# Reading a Nanobody Interface on Acyl Carrier Protein

## The starting pose

The target is the acyl carrier protein of Nitrogeniibacter aestuarii, a member of the family that carries growing acyl chains in fatty acid synthesis. The binder is a nanobody, which meets its target through three loops: CDR1, CDR2 and CDR3.

Target sequence: MKPEVIRGDVVALLRRIAPEADLDALRGDRALRAQIDIDSMDSLNILAGLAEVFGIAVPETDYGRLQTLDDIVAYVAERTGSGGG

Starting nanobody sequence: QVQLQQSGGGLVQAGGSLRLSCAASGRYASLYNRGWFRQAPGKEREFVGGIRSGDGSTTYADSVRGRFTISRDDAKATVYLQMNSLKPEDTAVYYCATFRPAIDTFSASAANIWGQGTQVTVSS

Folding the sequences together gives this model.
Amino acid sequence: MKPEVIRGDVVALLRRIAPEADLDALRGDRALRAQIDIDSMDSLNILAGLAEVFGIAVPETDYGRLQTLDDIVAYVAERTGSGGG
Amino acid sequence: QVQLQQSGGGLVQAGGSLRLSCAASGRYASLYNRGWFRQAPGKEREFVGGIRSGDGSTTYADSVRGRFTISRDDAKATVYLQMNSLKPEDTAVYYCATFRPAIDTFSASAANIWGQGTQVTVSS
Repeated sequence: MKPEVIRGDVVALLRRIAPEADLDALRGDRALRAQIDIDSMDSLNILAGLAEVFGIAVPETDYGRLQTLDDIVAYVAERTGSGGG
Repeated sequence: QVQLQQSGGGLVQAGGSLRLSCAASGRYASLYNRGWFRQAPGKEREFVGGIRSGDGSTTYADSVRGRFTISRDDAKATVYLQMNSLKPEDTAVYYCATFRPAIDTFSASAANIWGQGTQVTVSS
């Protein structure tokens, strides 16, 4: 899948988790926590959402690597675009 | 978890029209792609058409292209199948199914959740 389609899907997930956040102004190369007000529960809901909606279970060793929107998009693309599902 | 509720089937004469509905419920229901399939007695379930949640793009099986149209209402997490110019060979149980966004195919084996099915009968 193309990254821009994946990005749209990830932003849609974020909008459901943090509906009050201004996602239209979100920069993909900067930390989510620096741009929008997300708490520890929102962070857990993002991980649960990746598992439920995208079928991607993120191991704890990878949590620190998903700090930006670009990071999340790349993570999803890697696990869906490699031909392995 | 996503659940699907189908409606809108029935009996119609050849050349007629029907509109099927597939309403999704659940926290992330509007994020899934939706596909329509059908199964006639004694046949395998076959793809009819699908719509991607992200960009609304649609694809159709050759047998229905130009006659069937898929649309959506994002506020209701509902996808519709408008069936025009119906033929007796369109008679089948119609199923809707969800597909995770990461799945870029509408094969039956890739479906996540299936609706309960609705009968469409086209009389000659």

Every structure and effect described here comes from a prediction model, not from measurement, and real binding may differ.

In the starting pose, the nanobody sits across target helices. From CDR1, Y28 and L31 lie against a patch that includes target L13 and V53, while Y32 hydrogen-bonds to the backbone of target E52. R27 forms a salt bridge with E52, and its backbone bonds to target R16. From CDR3, R100 and P101 cover target V53 and F54, A102 touches target T80, and D104 touches target M1.

Each mutant below is compared with the incumbent, the best design so far. A mutant predicted to be better takes its place; any other is set aside.

## CDR3 and CDR1 around target E52, V53 and F54

What happens when the CDR3 arginine becomes leucine, R100L?

Prediction: this replacement is predicted to be very harmful, so the starting design remains the incumbent. R100 hydrogen-bonds to the backbone of target E52 and lies against V53 and F54. With L100, the model finds no pose it trusts. Leucine is greasy enough for V53 and F54, but its side chain cannot hydrogen-bond, which may be the cost.

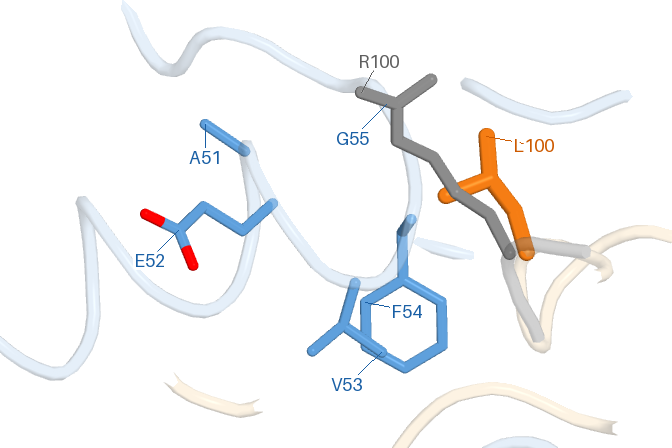
Close-up of R100L, with the old side chain in gray, the new one in orange and target residues A51, E52, V53, F54 and G55 in blue. These views use one predicted model apiece and draw its polar contacts as dashes; the discussion ignores those that don't recur across predictions.

What if all three loops change at once, with Y28I in CDR1, R52S in CDR2 and P101G in CDR3?

Prediction: the trio is predicted to be very harmful, and the incumbent stays. Y28 spreads over target L13, R16, G49, E52 and V53; P101 covers D9, V53 and F54; R52 only grazes M1. No reliable placement survives. Isoleucine lacks tyrosine's aromatic ring and glycine has no side chain, so lost surface is a plausible reason, though the replacements cannot be separated.

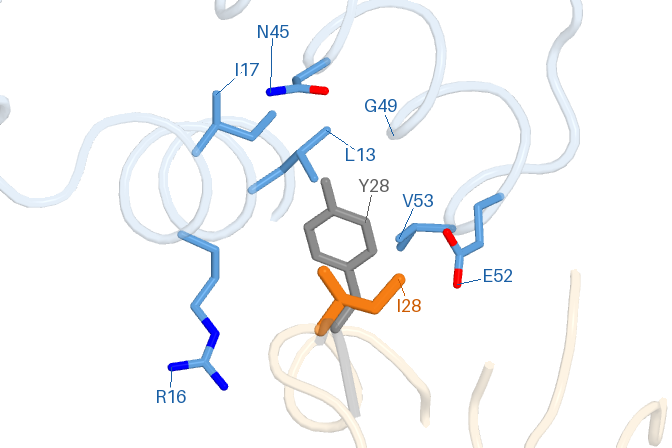
Close-up of Y28I laid onto the earlier design's pose, with target residues L13, R16, I17, N45, G49, E52 and V53.

How does the incumbent respond to R52L, P101D and D104N together?

Prediction: very harmful is again what this mutant is predicted to be, and it is discarded. P101 rests on target D9, V53 and F54, D104 on M1, and R52 has only slight contact with M1. The model cannot settle the new complex. P101D may contribute by placing an acid near acidic D9 and two hydrophobic residues, but the blame could be shared.

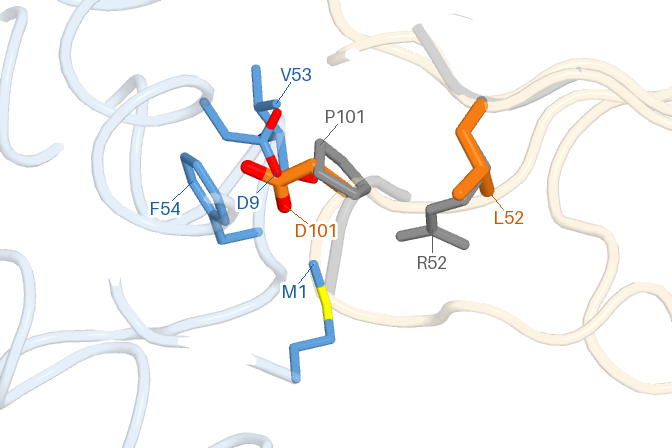
Close-up of P101D and R52L laid onto the earlier design's pose, with target residues M1, D9, V53 and F54.

Now take Y32F in CDR1 with P101I and A102S in CDR3. Does this mutant gain or lose?

Prediction: together the replacements are predicted to be helpful, and the mutant becomes the incumbent. F32 gives up the hydrogen bond to the backbone of target E52 but lies against E52 and V53. I101 keeps proline's contacts with D9, V53 and F54 and adds a backbone-to-backbone hydrogen bond with V53. S102 leaves T80 for F54, touching it and bonding to its backbone. Elsewhere, Y28 gains a bond to the backbone of N45, and L31 reaches R16. More hydrophobic contact and new polar bonds may both help; their shares are unknown.

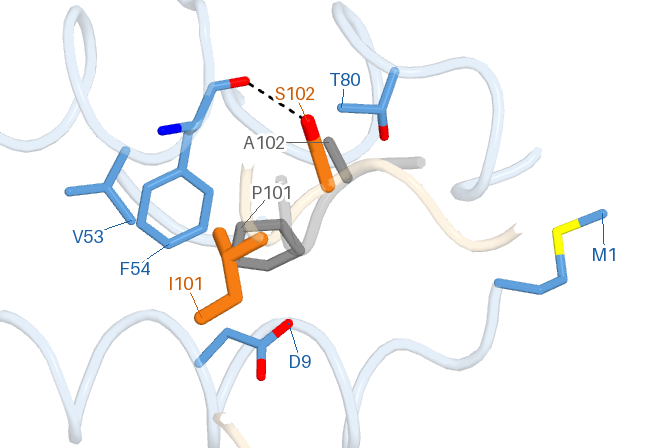
Close-up of P101I and A102S, with target residues M1, D9, V53, F54 and T80.

## CDR1 beside target L13, R16 and N45

What does trimming a CDR1 leucine to valine, L31V, do on its own?

Prediction: L31V is predicted to be very harmful here, so L31 is retained. The leucine nestles against target A12, L13, R16 and V53, and with valine the pose is no longer dependable. Valine is smaller and may fill this patch less well in the present setting.

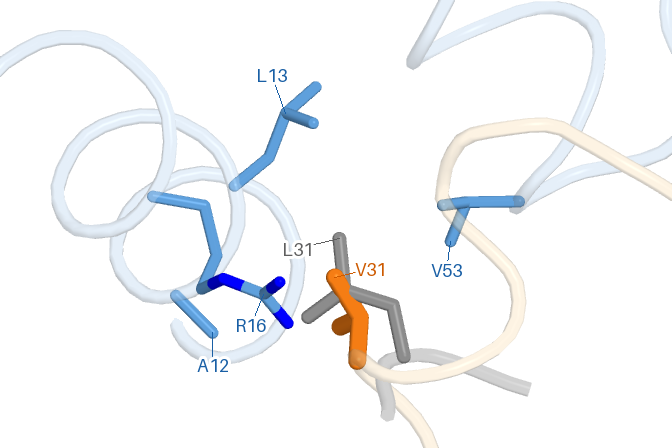
Close-up of L31V, with target residues A12, L13, R16 and V53.

What if R27S and Y28L in CDR1 are joined by I101T in CDR3?

Prediction: this mutant is predicted to be very harmful and goes no further. R27 bonds through its backbone to target R16. Y28 covers L13, R16, I17, G49, E52 and V53 and bonds to the backbone of N45, while I101 holds D9, V53 and F54. None of this can be traced confidently afterwards. Leucine cannot replace tyrosine's side-chain hydrogen bond, a possible factor among several.

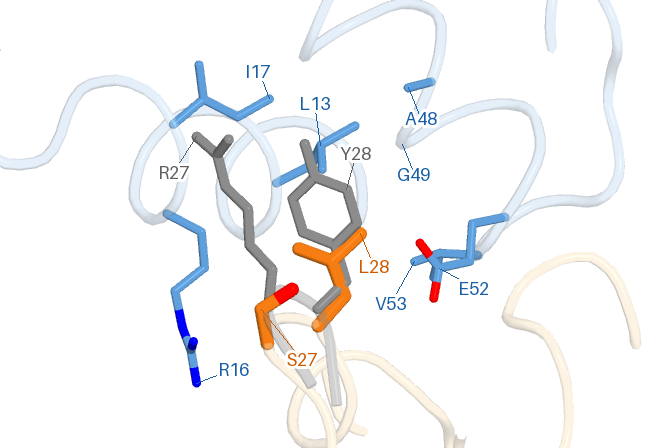
Close-up of Y28L and R27S, with target residues L13, R16, I17, A48, G49, E52 and V53.

Does L31V fare any differently when R27Y accompanies it?

Prediction: the pair is predicted to be helpful, and both replacements are carried forward. Y27 keeps the backbone bond to target R16, then adds contact with R16 and N45 and a hydrogen bond to N45. V31 retains leucine's contacts with A12, L13, R16 and V53. Y28 also gains A48 and a bond to the backbone of G49. Valine's smaller size is therefore not a fault in every setting; the aromatic, polar Y27 may compensate, although R27Y is not tested alone.

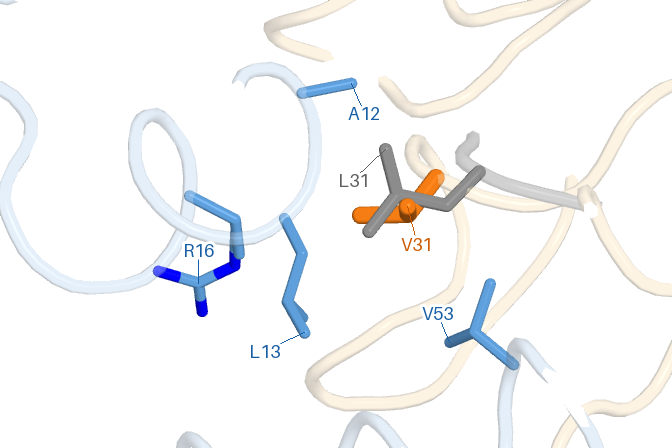
Close-up of L31V, with target residues A12, L13, R16 and V53.

How does the new incumbent take Y28R with V31I?

Prediction: this combination is predicted to be very harmful, leaving Y28 and V31 in place. Y28 lies on target L13, A48, G49, E52 and V53 and bonds to the backbones of N45 and G49; V31 lies on A12, L13, R16 and V53. The model gives no trustworthy arrangement for the mutant. Arginine puts a positive charge where an aromatic ring meets mostly uncharged residues, which may hurt.

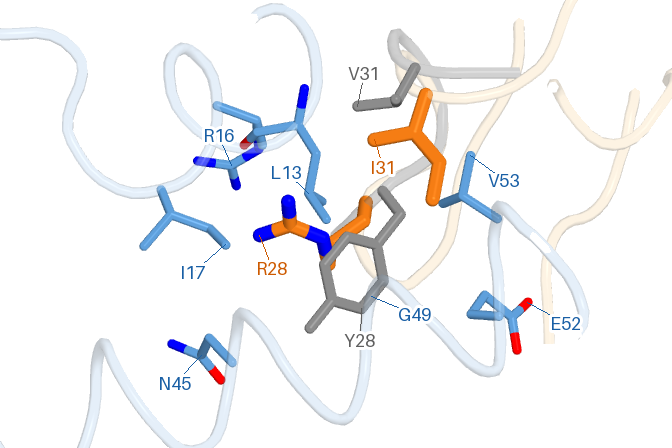
Close-up of Y28R and V31I laid onto the earlier design's pose, with target residues L13, R16, I17, N45, G49, E52 and V53.

What follows if Y27R and I101P bring back two starting residues?

Prediction: the double reversal is predicted to be very harmful, so the incumbent holds. Y27 contacts target R16 and N45, and I101 contacts D9, V53 and F54 while sharing a backbone hydrogen bond with V53. The mutant's pose is too uncertain to compare. Arginine near positively charged R16 may be unfavorable now, but the starting design carried both residues, so context must matter.

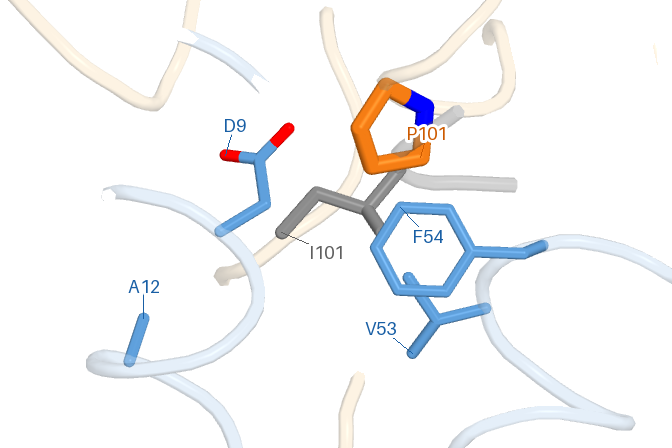
Close-up of I101P, with target residues D9, A12, V53 and F54.

And what of Y27Q together with R52Y in CDR2?

Prediction: very harmful is the predicted effect, and neither replacement is kept. Y27 touches target R16 and N45 and hydrogen-bonds to N45, while R52 now has a salt bridge with D9. Neither set of contacts can be confirmed in the mutant. Tyrosine cannot supply arginine's positive charge to D9, and glutamine has no aromatic ring; either loss could matter.

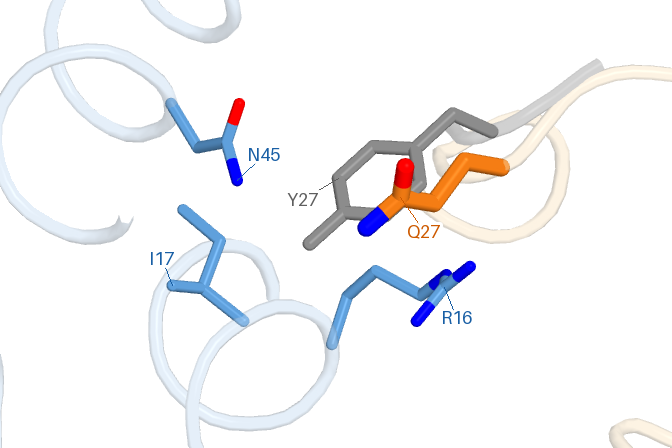
Close-up of Y27Q laid onto the earlier design's pose, with target residues R16, I17 and N45.

## CDR3 and its neighbors, from V53 to M1

Can the interface absorb V31F, R100I and I101E together?

Prediction: the three are predicted to be very harmful, and the incumbent is unchanged. V31 sits on target A12, L13, R16 and V53; R100 on V53 and G55; I101 on D9, V53 and F54. The modelled complex loses its definition. I101E sets a negative charge near D9, a likely strain, though no single replacement can be blamed.

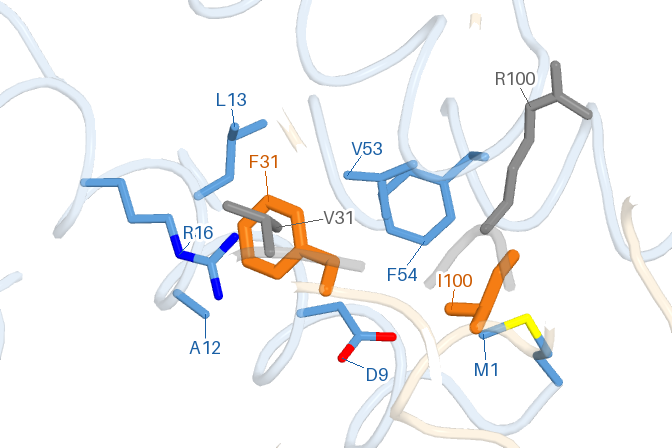
Close-up of V31F and R100I, with target residues M1, D9, A12, L13, R16, V53 and F54.

What does A110D do, farther along CDR3?

Prediction: this lone replacement is predicted to be very harmful, and A110 stays. A110 has no lasting contact with the target, yet the mutant has no reliable pose. The contacts do not explain the result. An effect within the nanobody is possible, but nothing here shows it.

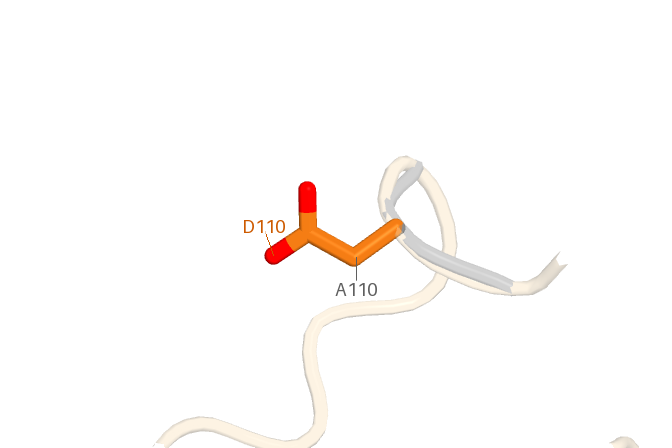
Close-up of A110D laid onto the earlier design's pose, with no target residue close enough to be drawn.

What if Y28A is combined with I101V and S102R?

Prediction: the mutant is predicted to be very harmful and is dropped. Y28 covers target L13, A48, G49, E52 and V53 and bonds to the backbones of N45 and G49. I101 holds D9, V53 and F54, and S102 touches F54 and bonds to its backbone. The model can no longer place these loops with confidence. Alanine removes tyrosine's ring and hydrogen-bonding group, a probable but unisolated loss.

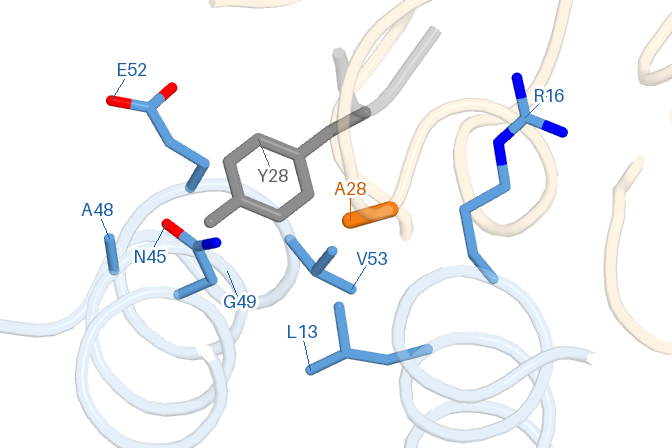
Close-up of Y28A, with target residues L13, R16, N45, A48, G49, E52 and V53.

What changes when a CDR3 aspartate becomes tyrosine, D104Y?

Prediction: D104Y is predicted to be helpful, and Y104 joins the incumbent. D104 touches only target M1. Y104 touches M1 and V5 and hydrogen-bonds to D9. A larger aromatic side chain that can also hydrogen-bond plausibly suits this mixed spot, and here the gain belongs to one replacement.

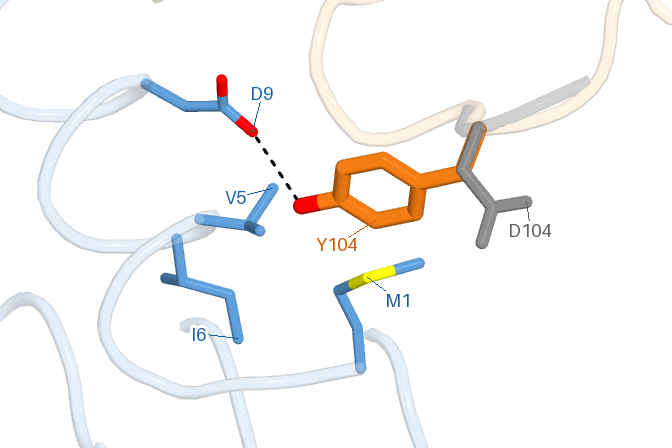
Close-up of D104Y, with target residues M1, V5, I6 and D9.

## The loops in combination

How do F32N, S53D and Y104F behave together?

Prediction: they are predicted to be very harmful, so F32, S53 and Y104 remain. F32 lies on target E52 and V53, S53 just brushes A12, and Y104 contacts M1 and V5 and bonds to D9. No dependable pose emerges. Phenylalanine lacks the hydroxyl needed for a side-chain bond to D9, one possible cause among the three.

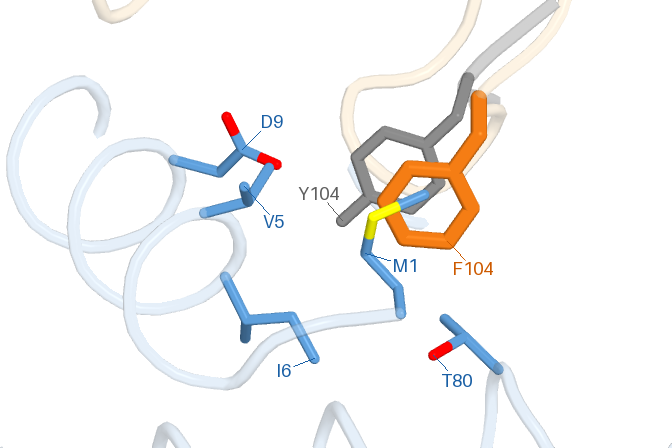
Close-up of Y104F laid onto the earlier design's pose, with target residues M1, V5, I6, D9 and T80.

What is the balance when Y27N and I101L flank a new CDR2 tyrosine, G54Y?

Prediction: overall the mutant is predicted to be very harmful, despite some new contacts, and the incumbent stays. Y54 lies on target V5, G8 and D9, where G54 had only faint contact, and L101 keeps all of isoleucine's contacts. But N27 loses its steady hold on R16 and N45, Y28 loses A48 and its bond to the backbone of G49, and V31 loses A12. Asparagine's smaller, non-aromatic side chain may explain part of the harm.

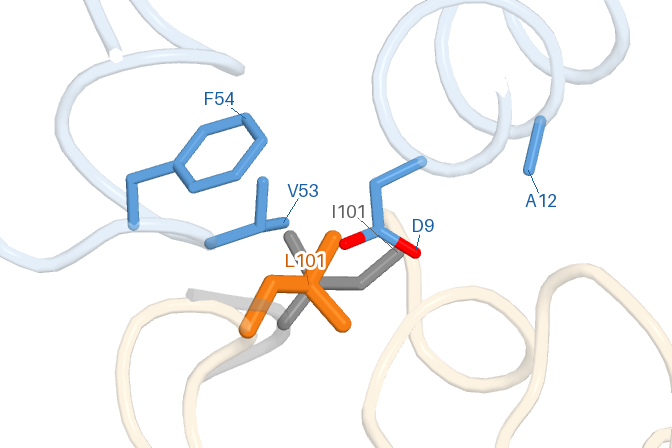
Close-up of I101L, with target residues D9, A12, V53 and F54.

What does pairing V31I with I101Y do?

Prediction: the pair is predicted to be harmful, though less severely than many mutants here, and it is not adopted. The whole pose shifts. I31 touches target D9, A12 and V53, losing L13 and R16. Y101 moves to G8 and A12, with a backbone bond to D9, and gives up V53 and F54. Y27 loses N45 and trades its backbone bond to R16 for one to E52. Tyrosine's greater bulk may force the shift, but V31I could contribute.

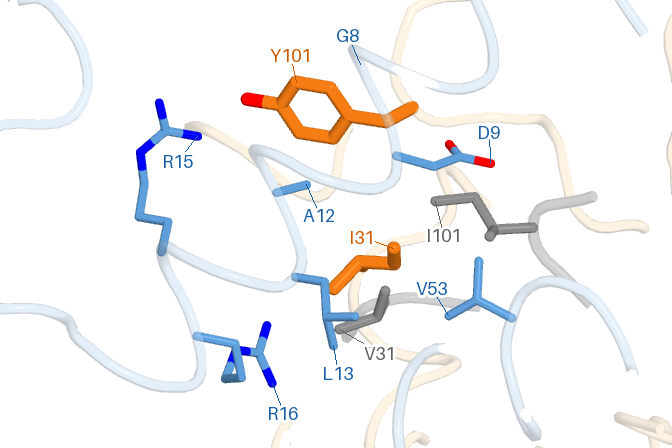
Close-up of V31I and I101Y, with target residues G8, D9, A12, L13, R15, R16 and V53.

## What this target wants from a binder

The best design is the incumbent that gained D104Y. It also carries R27Y, L31V, Y32F, P101I and A102S, and is predicted to be far better than the start.

Final nanobody sequence: QVQLQQSGGGLVQAGGSLRLSCAASGYYASVFNRGWFRQAPGKEREFVGGIRSGDGSTTYADSVRGRFTISRDDAKATVYLQMNSLKPEDTAVYYCATFRISIYTFSASAANIWGQGTQVTVSS

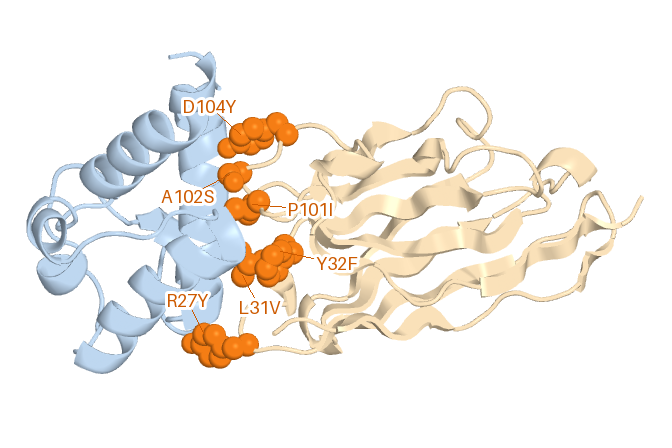
The whole final complex, with the target in pale blue, the binder in pale orange and the side chains that differ from the start as orange spheres.

The predictions favor a tyrosine at position 28, spread over target L13, A48, G49, E52 and V53; isoleucine, leucine, arginine and alanine all appear there in losing mutants, always with company. Beside it, Y27 suits R16 and N45, and V31 works with Y27 but not with R27. F32 adds hydrophobic contact at V53.

In CDR3, R100 deserves protection: leucine alone is predicted to be very harmful. I101 fits D9, V53 and F54; leucine preserves those contacts, but only in a losing combination. S102 serves the backbone of F54. At position 104, a tyrosine that reaches M1, V5 and D9 has the clearest individual support. In CDR2, a positive charge at position 52 suits acidic D9, though its value is never isolated.

The predictions advise against acids near D9, small or non-aromatic side chains at position 28, and changes at A110 without a fresh check. All but the A110 warning rest on combined replacements, so they remain cautions rather than rules.